Substitutions in a nanobody designed against immunity protein 10

The target was immunity protein 10 of a polymorphic toxin system from Pseudomonadota. Its site comprised strands bearing aromatic and charged side chains, bordered by loops rich in acidic residues.

Target sequence: MMTYDLYGVECLNLVSAKAQIEALAGILFEERDSTYHGGVYYLYGDNSSEHFVLKNNIDPYDGEPVEQEFSDYPVLLYVNATGRSLELMEILKRKAGFSLLRHEVF

Starting nanobody sequence: QVQLQESGGGLVQAGGSLRLSCAASGSIFRIDAMGWYRQAPGKEREFVAGITSNGKTYYADSVKGRFTISRDNDTVYLQMNSLKPEDTAVYYCAANPNHFAWDPDPTPYWGQGTQVTVSS

The two are predicted to dock like this:
Amino acid sequence: MMTYDLYGVECLNLVSAKAQIEALAGILFEERDSTYHGGVYYLYGDNSSEHFVLKNNIDPYDGEPVEQEFSDYPVLLYVNATGRSLELMEILKRKAGFSLLRHEVF
Amino acid sequence: QVQLQESGGGLVQAGGSLRLSCAASGSIFRIDAMGWYRQAPGKEREFVAGITSNGKTYYADSVKGRFTISRDNDTVYLQMNSLKPEDTAVYYCAANPNHFAWDPDPTPYWGQGTQVTVSS
Repeated sequence: MMTYDLYGVECLNLVSAKAQIEALAGILFEERDSTYHGGVYYLYGDNSSEHFVLKNNIDPYDGEPVEQEFSDYPVLLYVNATGRSLELMEILKRKAGFSLLRHEVF
Repeated sequence: QVQLQESGGGLVQAGGSLRLSCAASGSIFRIDAMGWYRQAPGKEREFVAGITSNGKTYYADSVKGRFTISRDNDTVYLQMNSLKPEDTAVYYCAANPNHFAWDPDPTPYWGQGTQVTVSS
């Protein structure tokens, strides 16, 4: 059973959010620079397993939010294919003030 | 694992049309964005067209007005009209669990590719 969670981040910029997630989830992000993501974003893992994507909520195609329903959140954290969704919810919601925007179980 | 199966490639004369399709199957997984990339010899893989589960479509400037992307569940189609020799490339289907319809990074799930050759 794999879970795909989306979190919104309001009160932290991208670099600060990166540092908090690394400390709380016990991971190390790789900094990436992508024209398609609107510049710098952070990646942990890959599509073969649990992977996190931390990026600005900006679609470089047209300048609109990537997640249009959640335009109030300038920074997005995607927690993909995780087996530890409940643990991460507790940590991210309570300690860092991240808002859970979407939760899907597959 | 997700499995992506492309079809519809081939040889066509300039001005002609082809229709590519790609069906996703395999293990249980989230698919949101699907799309097409292409790679010509000696060039980097480049975005062609994408579509999200919400129906938002994306096109590279080089194909706007000539190519149309469409989708039926986990099958994506690319109608390629008014083909030019510069459209010659291997075309790759891509699927991404998130709305990253035009972004090869982070790595989406990739198909094996189908050759499109446009002769003058």

All structures were predicted and all binding outcomes inferred from them, with nothing measured. Numbering was sequential along each chain. Below, substituted residues belong to the binder and their contact partners to the target. Each mutant was built from and compared with the reference, the best design so far.

The first mutant carried histidine in place of Arg30, a CDR1 residue that lay against Tyr4 and Phe106, near Arg102, and formed a salt bridge with Glu104. Predicted binding dropped. Histidine kept the aromatic contacts but only hydrogen-bonded to Glu104, suggesting that the charge mattered.

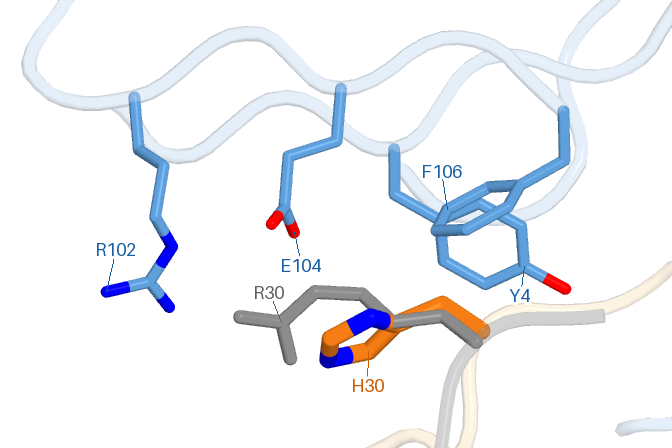
Histidine (orange) in place of Arg30 (gray), with target Tyr4, Arg102, Glu104 and Phe106 (blue). Only one of the repeated predictions is pictured each time, with dashes for its possible hydrogen bonds; only those that persist from model to model count as bonds in the text.

In CDR3, glycine replaced Asp105, which paired with Arg32 and bonded to Tyr41, and leucine replaced Tyr109, which hydrogen-bonded to the Asn47 backbone. This mutant matched the reference in modelled binding but was not retained. Both new residues made little contact, so the original interactions appeared dispensable here.

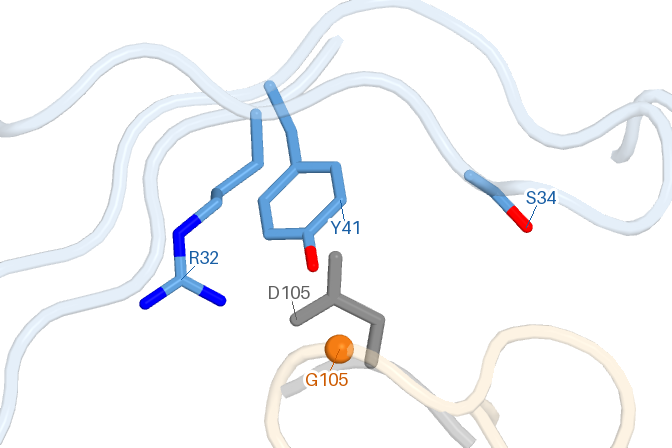
Glycine in place of Asp105, with target Arg32, Ser34 and Tyr41.

Histidine in place of Arg30 returned alongside leucine in place of Asp103, which touched Tyr36 and hydrogen-bonded to His37. The pair yielded a far weaker predicted grip. Histidine only grazed Phe106 and leucine merely rested on His37, so losing both polar interactions probably contributed.

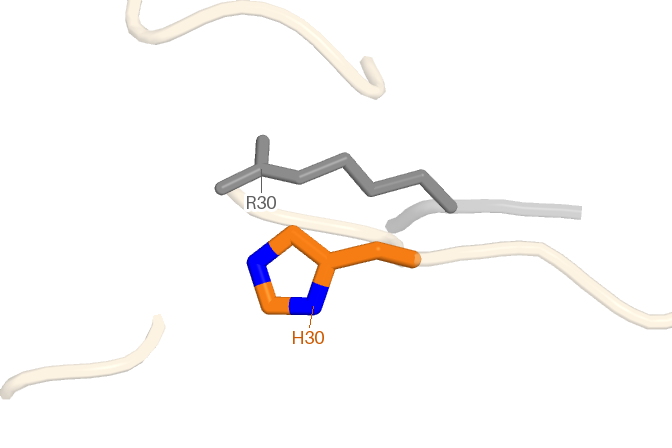
Histidine in place of Arg30, with the old binder overlaid on the new pose.

Asparagine replaced Tyr58 (contacting Asp59 and Tyr61), lysine replaced Asn98 (Tyr78 and Asn80), aspartate replaced Pro106 (Tyr41 and Leu43), and glycine replaced Pro108 (grazing Asn47). The modelled grip was looser than before. In a shifted pose, Lys98 paired with Glu104 and Asp106 with Arg32, but binder Arg30 lost packing, perhaps offsetting the new salt bridges.

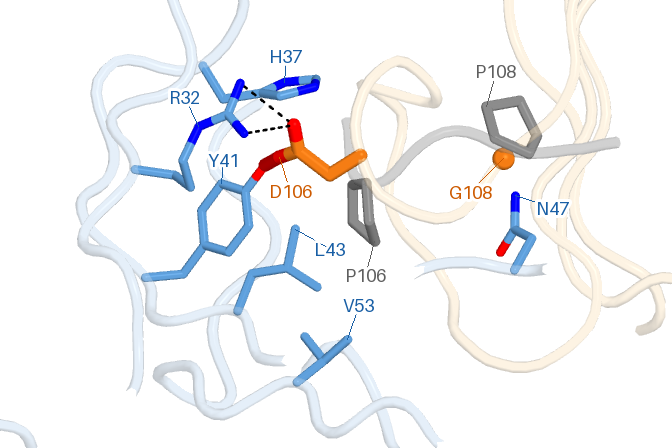
Aspartate and glycine in place of Pro106 and Pro108, with target Arg32, Tyr41, Leu43 and Asn47.

Another mutant put histidine in place of Phe100, which lay against His37, Val53, Lys55 and Tyr78, together with methionine, leucine and tryptophan in place of Arg30, Asp103 and Tyr109. Computed binding fell sharply. The binder could not be placed reliably, leaving no contacts to interpret.

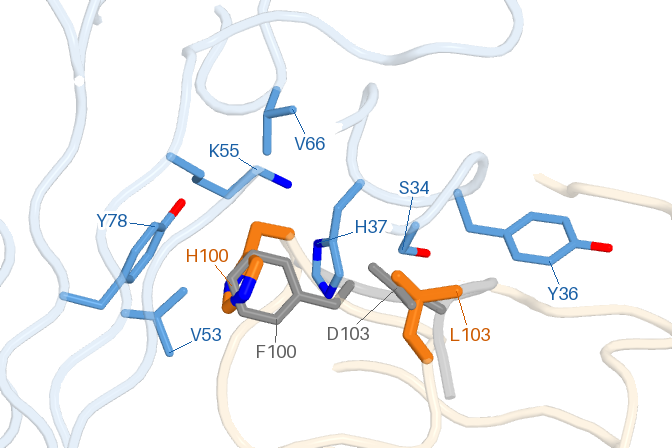
Histidine and leucine in place of Phe100 and Asp103, with target Tyr36, His37, Val53 and Tyr78.

Isoleucine replaced Arg30, the partner of Glu104, and phenylalanine replaced Tyr109, the partner of Asn47. The mutant underperformed the reference in predicted binding. The new residues packed against Phe106 and Asn47, respectively, but nonpolar contact apparently could not make up for the salt bridge and hydrogen bond.

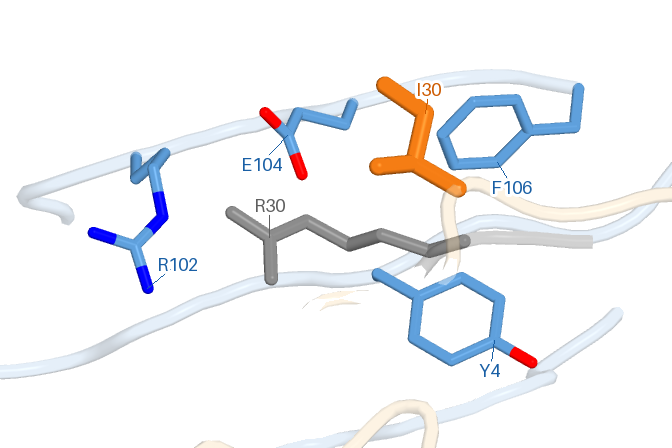
Isoleucine in place of Arg30, with target Tyr4, Arg102, Glu104 and Phe106.

Phenylalanine in place of Thr57, which brushed Tyr61, and arginine in place of Thr107, whose backbone bonded to Asn47, accompanied histidine and tyrosine in place of Phe100 and Asp105. The resulting binder was expected to grip far less firmly. No dependable pose emerged, and no single substitution could be blamed.

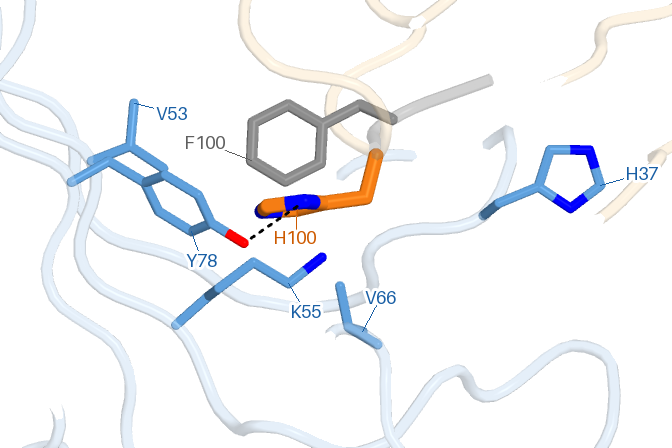
Histidine in place of Phe100, with target His37, Val53, Lys55 and Tyr78.

Serine was tried alone in place of Tyr58, a CDR2 residue that packed against Asp59 and Tyr61 and hydrogen-bonded to the former. The predicted hold was much looser. Serine kept the bond and the Tyr61 contact, but packing against Asp59 vanished, as did some CDR3 contacts, suggesting that the ring helped seat the binder.

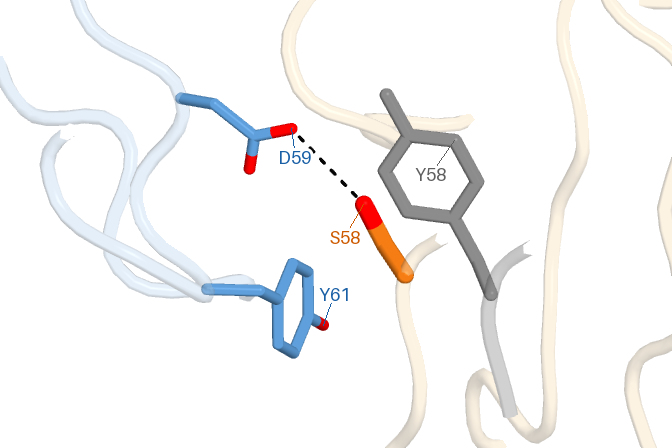
Serine in place of Tyr58, with target Asp59 and Tyr61.

Histidine then took the place of Asn98, which touched Tyr78 and hydrogen-bonded to Asn80. Modelled binding declined. Histidine scarcely engaged either partner, so the smaller amide probably fitted better.

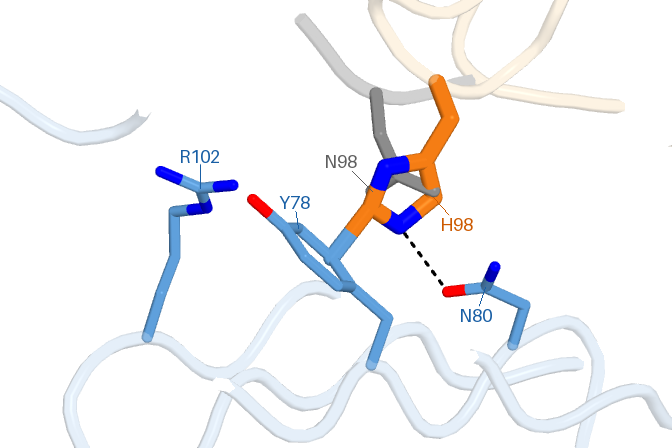
Histidine in place of Asn98, with target Tyr78, Asn80 and Arg102.

Glycines replaced Ile28 and Arg30, both beside Phe106, while histidine replaced Tyr58 at Asp59 and serine replaced Thr107 at Asn47. Predicted binding stood far below the reference. The pose was too uncertain to show why, although two of these positions had already been sensitive individually.

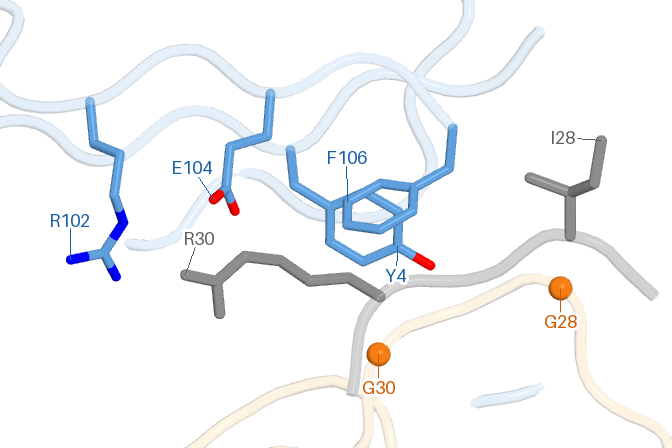
Glycines in place of Ile28 and Arg30, with target Tyr4, Glu104 and Phe106.

Serine in place of Ile28, which skimmed Phe106, came with isoleucine in place of Pro104, which rested on Tyr36. Together they yielded a firmer predicted grip, and this mutant became the reference. The pose shifted, bringing binder Phe100 against Tyr41, yet Ser28 made only slight contact and Ile104 none that persisted. The contacts did not explain the gain.

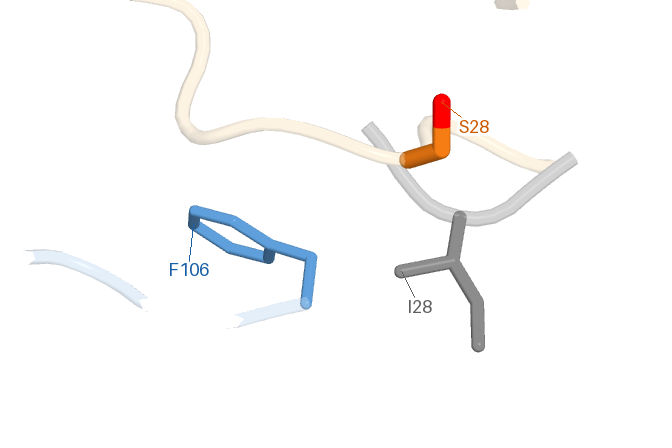
Serine in place of Ile28, with target Phe106.

On that background, tyrosine replaced Lys56, which formed salt bridges with Asp59 and Asp62, and asparagine replaced Pro97, which lay on Tyr4. The computed grip was far looser. No reliable pose was found, though removing a positive charge from beside the acidic loop was a plausible cause.

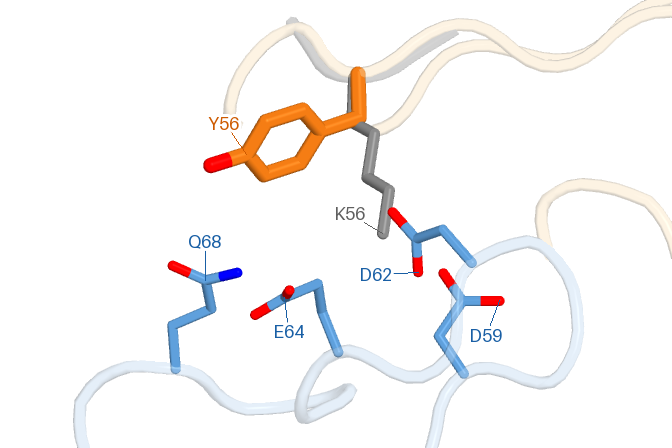
Tyrosine in place of Lys56, overlaid on the earlier pose, with target Asp59, Asp62 and Glu64.

Arginine was tried in place of Phe29, which touched Tyr4, with alanine in place of Phe100, then against Tyr41, Val53 and Lys55. Predicted binding held steady, and the reference was kept. In an altered pose, Arg29 hydrogen-bonded to Tyr4, and new contacts formed elsewhere with target Thr35 and Tyr36, perhaps compensating for the lost salt bridge of binder Arg30.

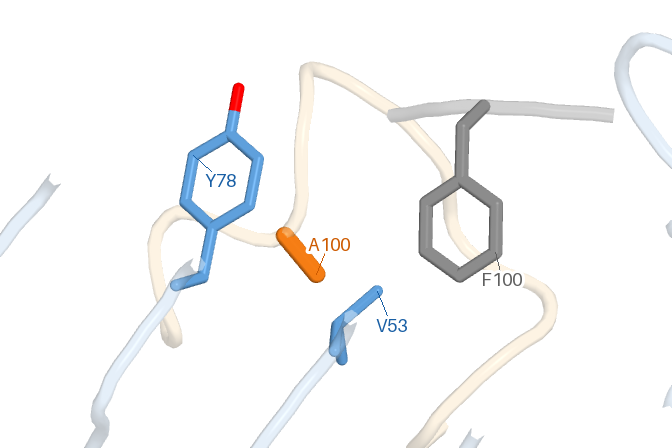
Alanine in place of Phe100, with target Val53 and Tyr78 and the old binder overlaid on the new pose.

Arginine and phenylalanine replaced Asn54 and Trp102, neither then in steady contact, while glutamate replaced Asp103 (bonded to Tyr41) and alanine replaced Pro108 (bonded to Asn47). The mutant outperformed the reference in modelled binding and succeeded it. Arg54 formed a salt bridge with Glu69, Glu103 hydrogen-bonded to Ser34, Phe102 brushed Tyr36, and Ala108 kept the backbone bond. The added charge pair may have helped, but it was not isolated.

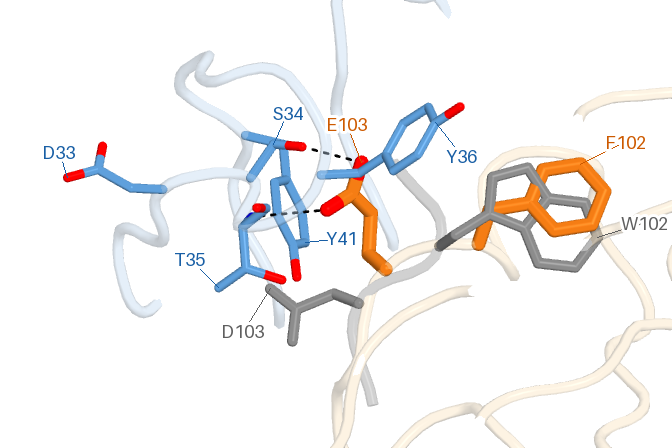
Glutamate and phenylalanine in place of Asp103 and Trp102, with target Ser34, Tyr36 and Tyr41.

Glycine was then put in place of Phe100, which now lay against Val53, Lys55 and Tyr78. This yielded a binder predicted to grip more firmly, which became the reference. Glycine hardly reached Lys55, so any benefit probably came from reduced crowding or greater backbone freedom in CDR3.

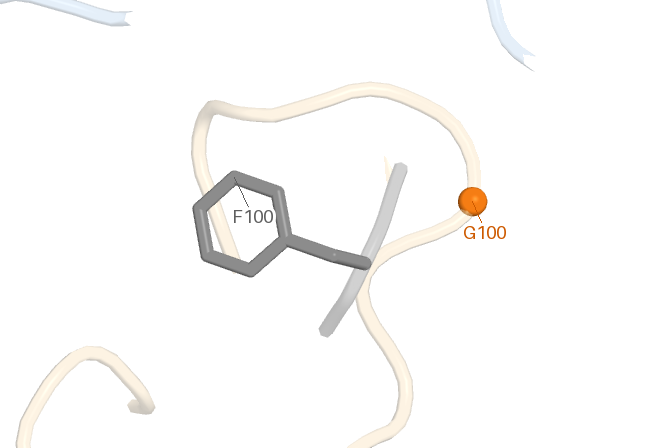
Glycine in place of Phe100, with the old binder overlaid on the new pose.

Serines replaced Arg30 and Tyr109, the partners of Glu104 and Asn47, lysine replaced Arg54 at Glu69, and asparagine replaced Glu103 at Ser34 and Tyr41. The expected hold was much looser. Lys54 and Asn103 kept their partners, whereas the serines lost the salt bridge and hydrogen bond, making them the likelier cause.

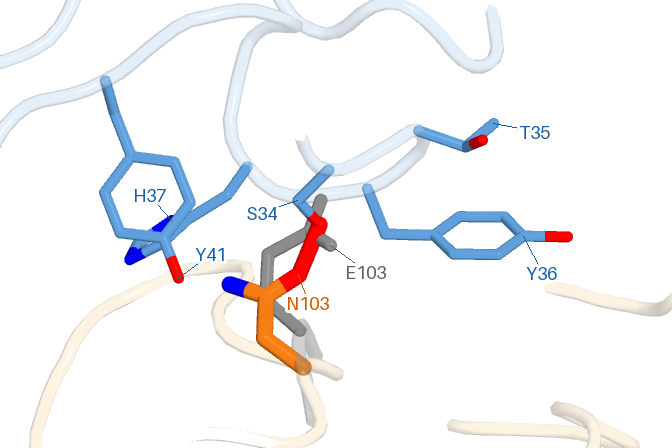
Asparagine in place of Glu103, with target Ser34, Tyr36 and Tyr41.

Leucine in place of Phe29, which rested on Tyr4 and Phe106, was combined with phenylalanine in place of Tyr58, still contacting Asp59 and Tyr61. Predicted binding fell. Leucine made only glancing contact, and Phe58, lacking the hydroxyl, kept Tyr61 but lost Asp59. Either loss could have been responsible.

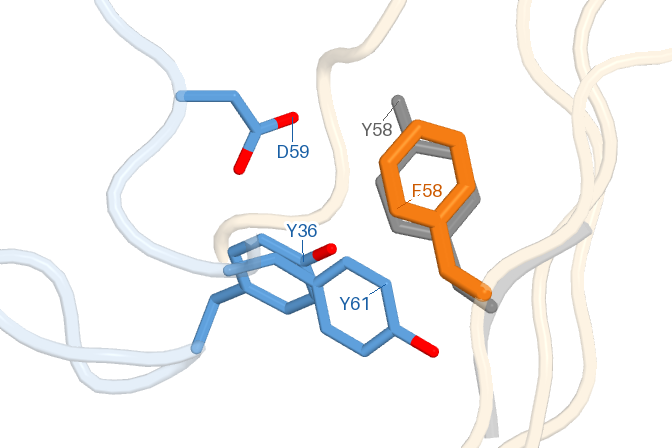
Phenylalanine in place of Tyr58, with target Tyr36, Asp59 and Tyr61.

The best design overall carried Ser28, Arg54, Gly100, Phe102, Glu103, Ile104 and Ala108. Its interface was confidently modelled, and its predicted binding far exceeded that of the starting nanobody.

Final sequence: QVQLQESGGGLVQAGGSLRLSCAASGSSFRIDAMGWYRQAPGKEREFVAGITSRGKTYYADSVKGRFTISRDNDTVYLQMNSLKPEDTAVYYCAANPNHGAFEIDPTAYWGQGTQVTVSS

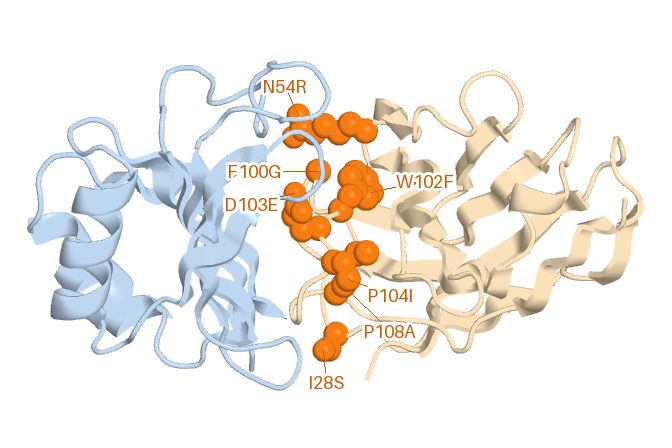
The final complex, with the target pale blue, the binder pale orange and substituted side chains as orange spheres.

Overall, the predictions favored positive binder side chains facing the target's acids: Arg30 at Glu104 and, on evidence from combined substitutions, Lys56 at Asp59 and Asp62 and Arg54 at Glu69. They favored tyrosine at binder position 58 for packing and hydrogen bonding, and a compact amide at 98 against target Tyr78 and Asn80. Less certainly, they supported Phe29 against target Tyr4 and Phe106, and Tyr109 against target Asn47. Glycine was preferred to phenylalanine at binder position 100 in the final background, despite making less contact. The changes to avoid were removing the charge at 30, shrinking the side chain at 58 and introducing histidine at 98.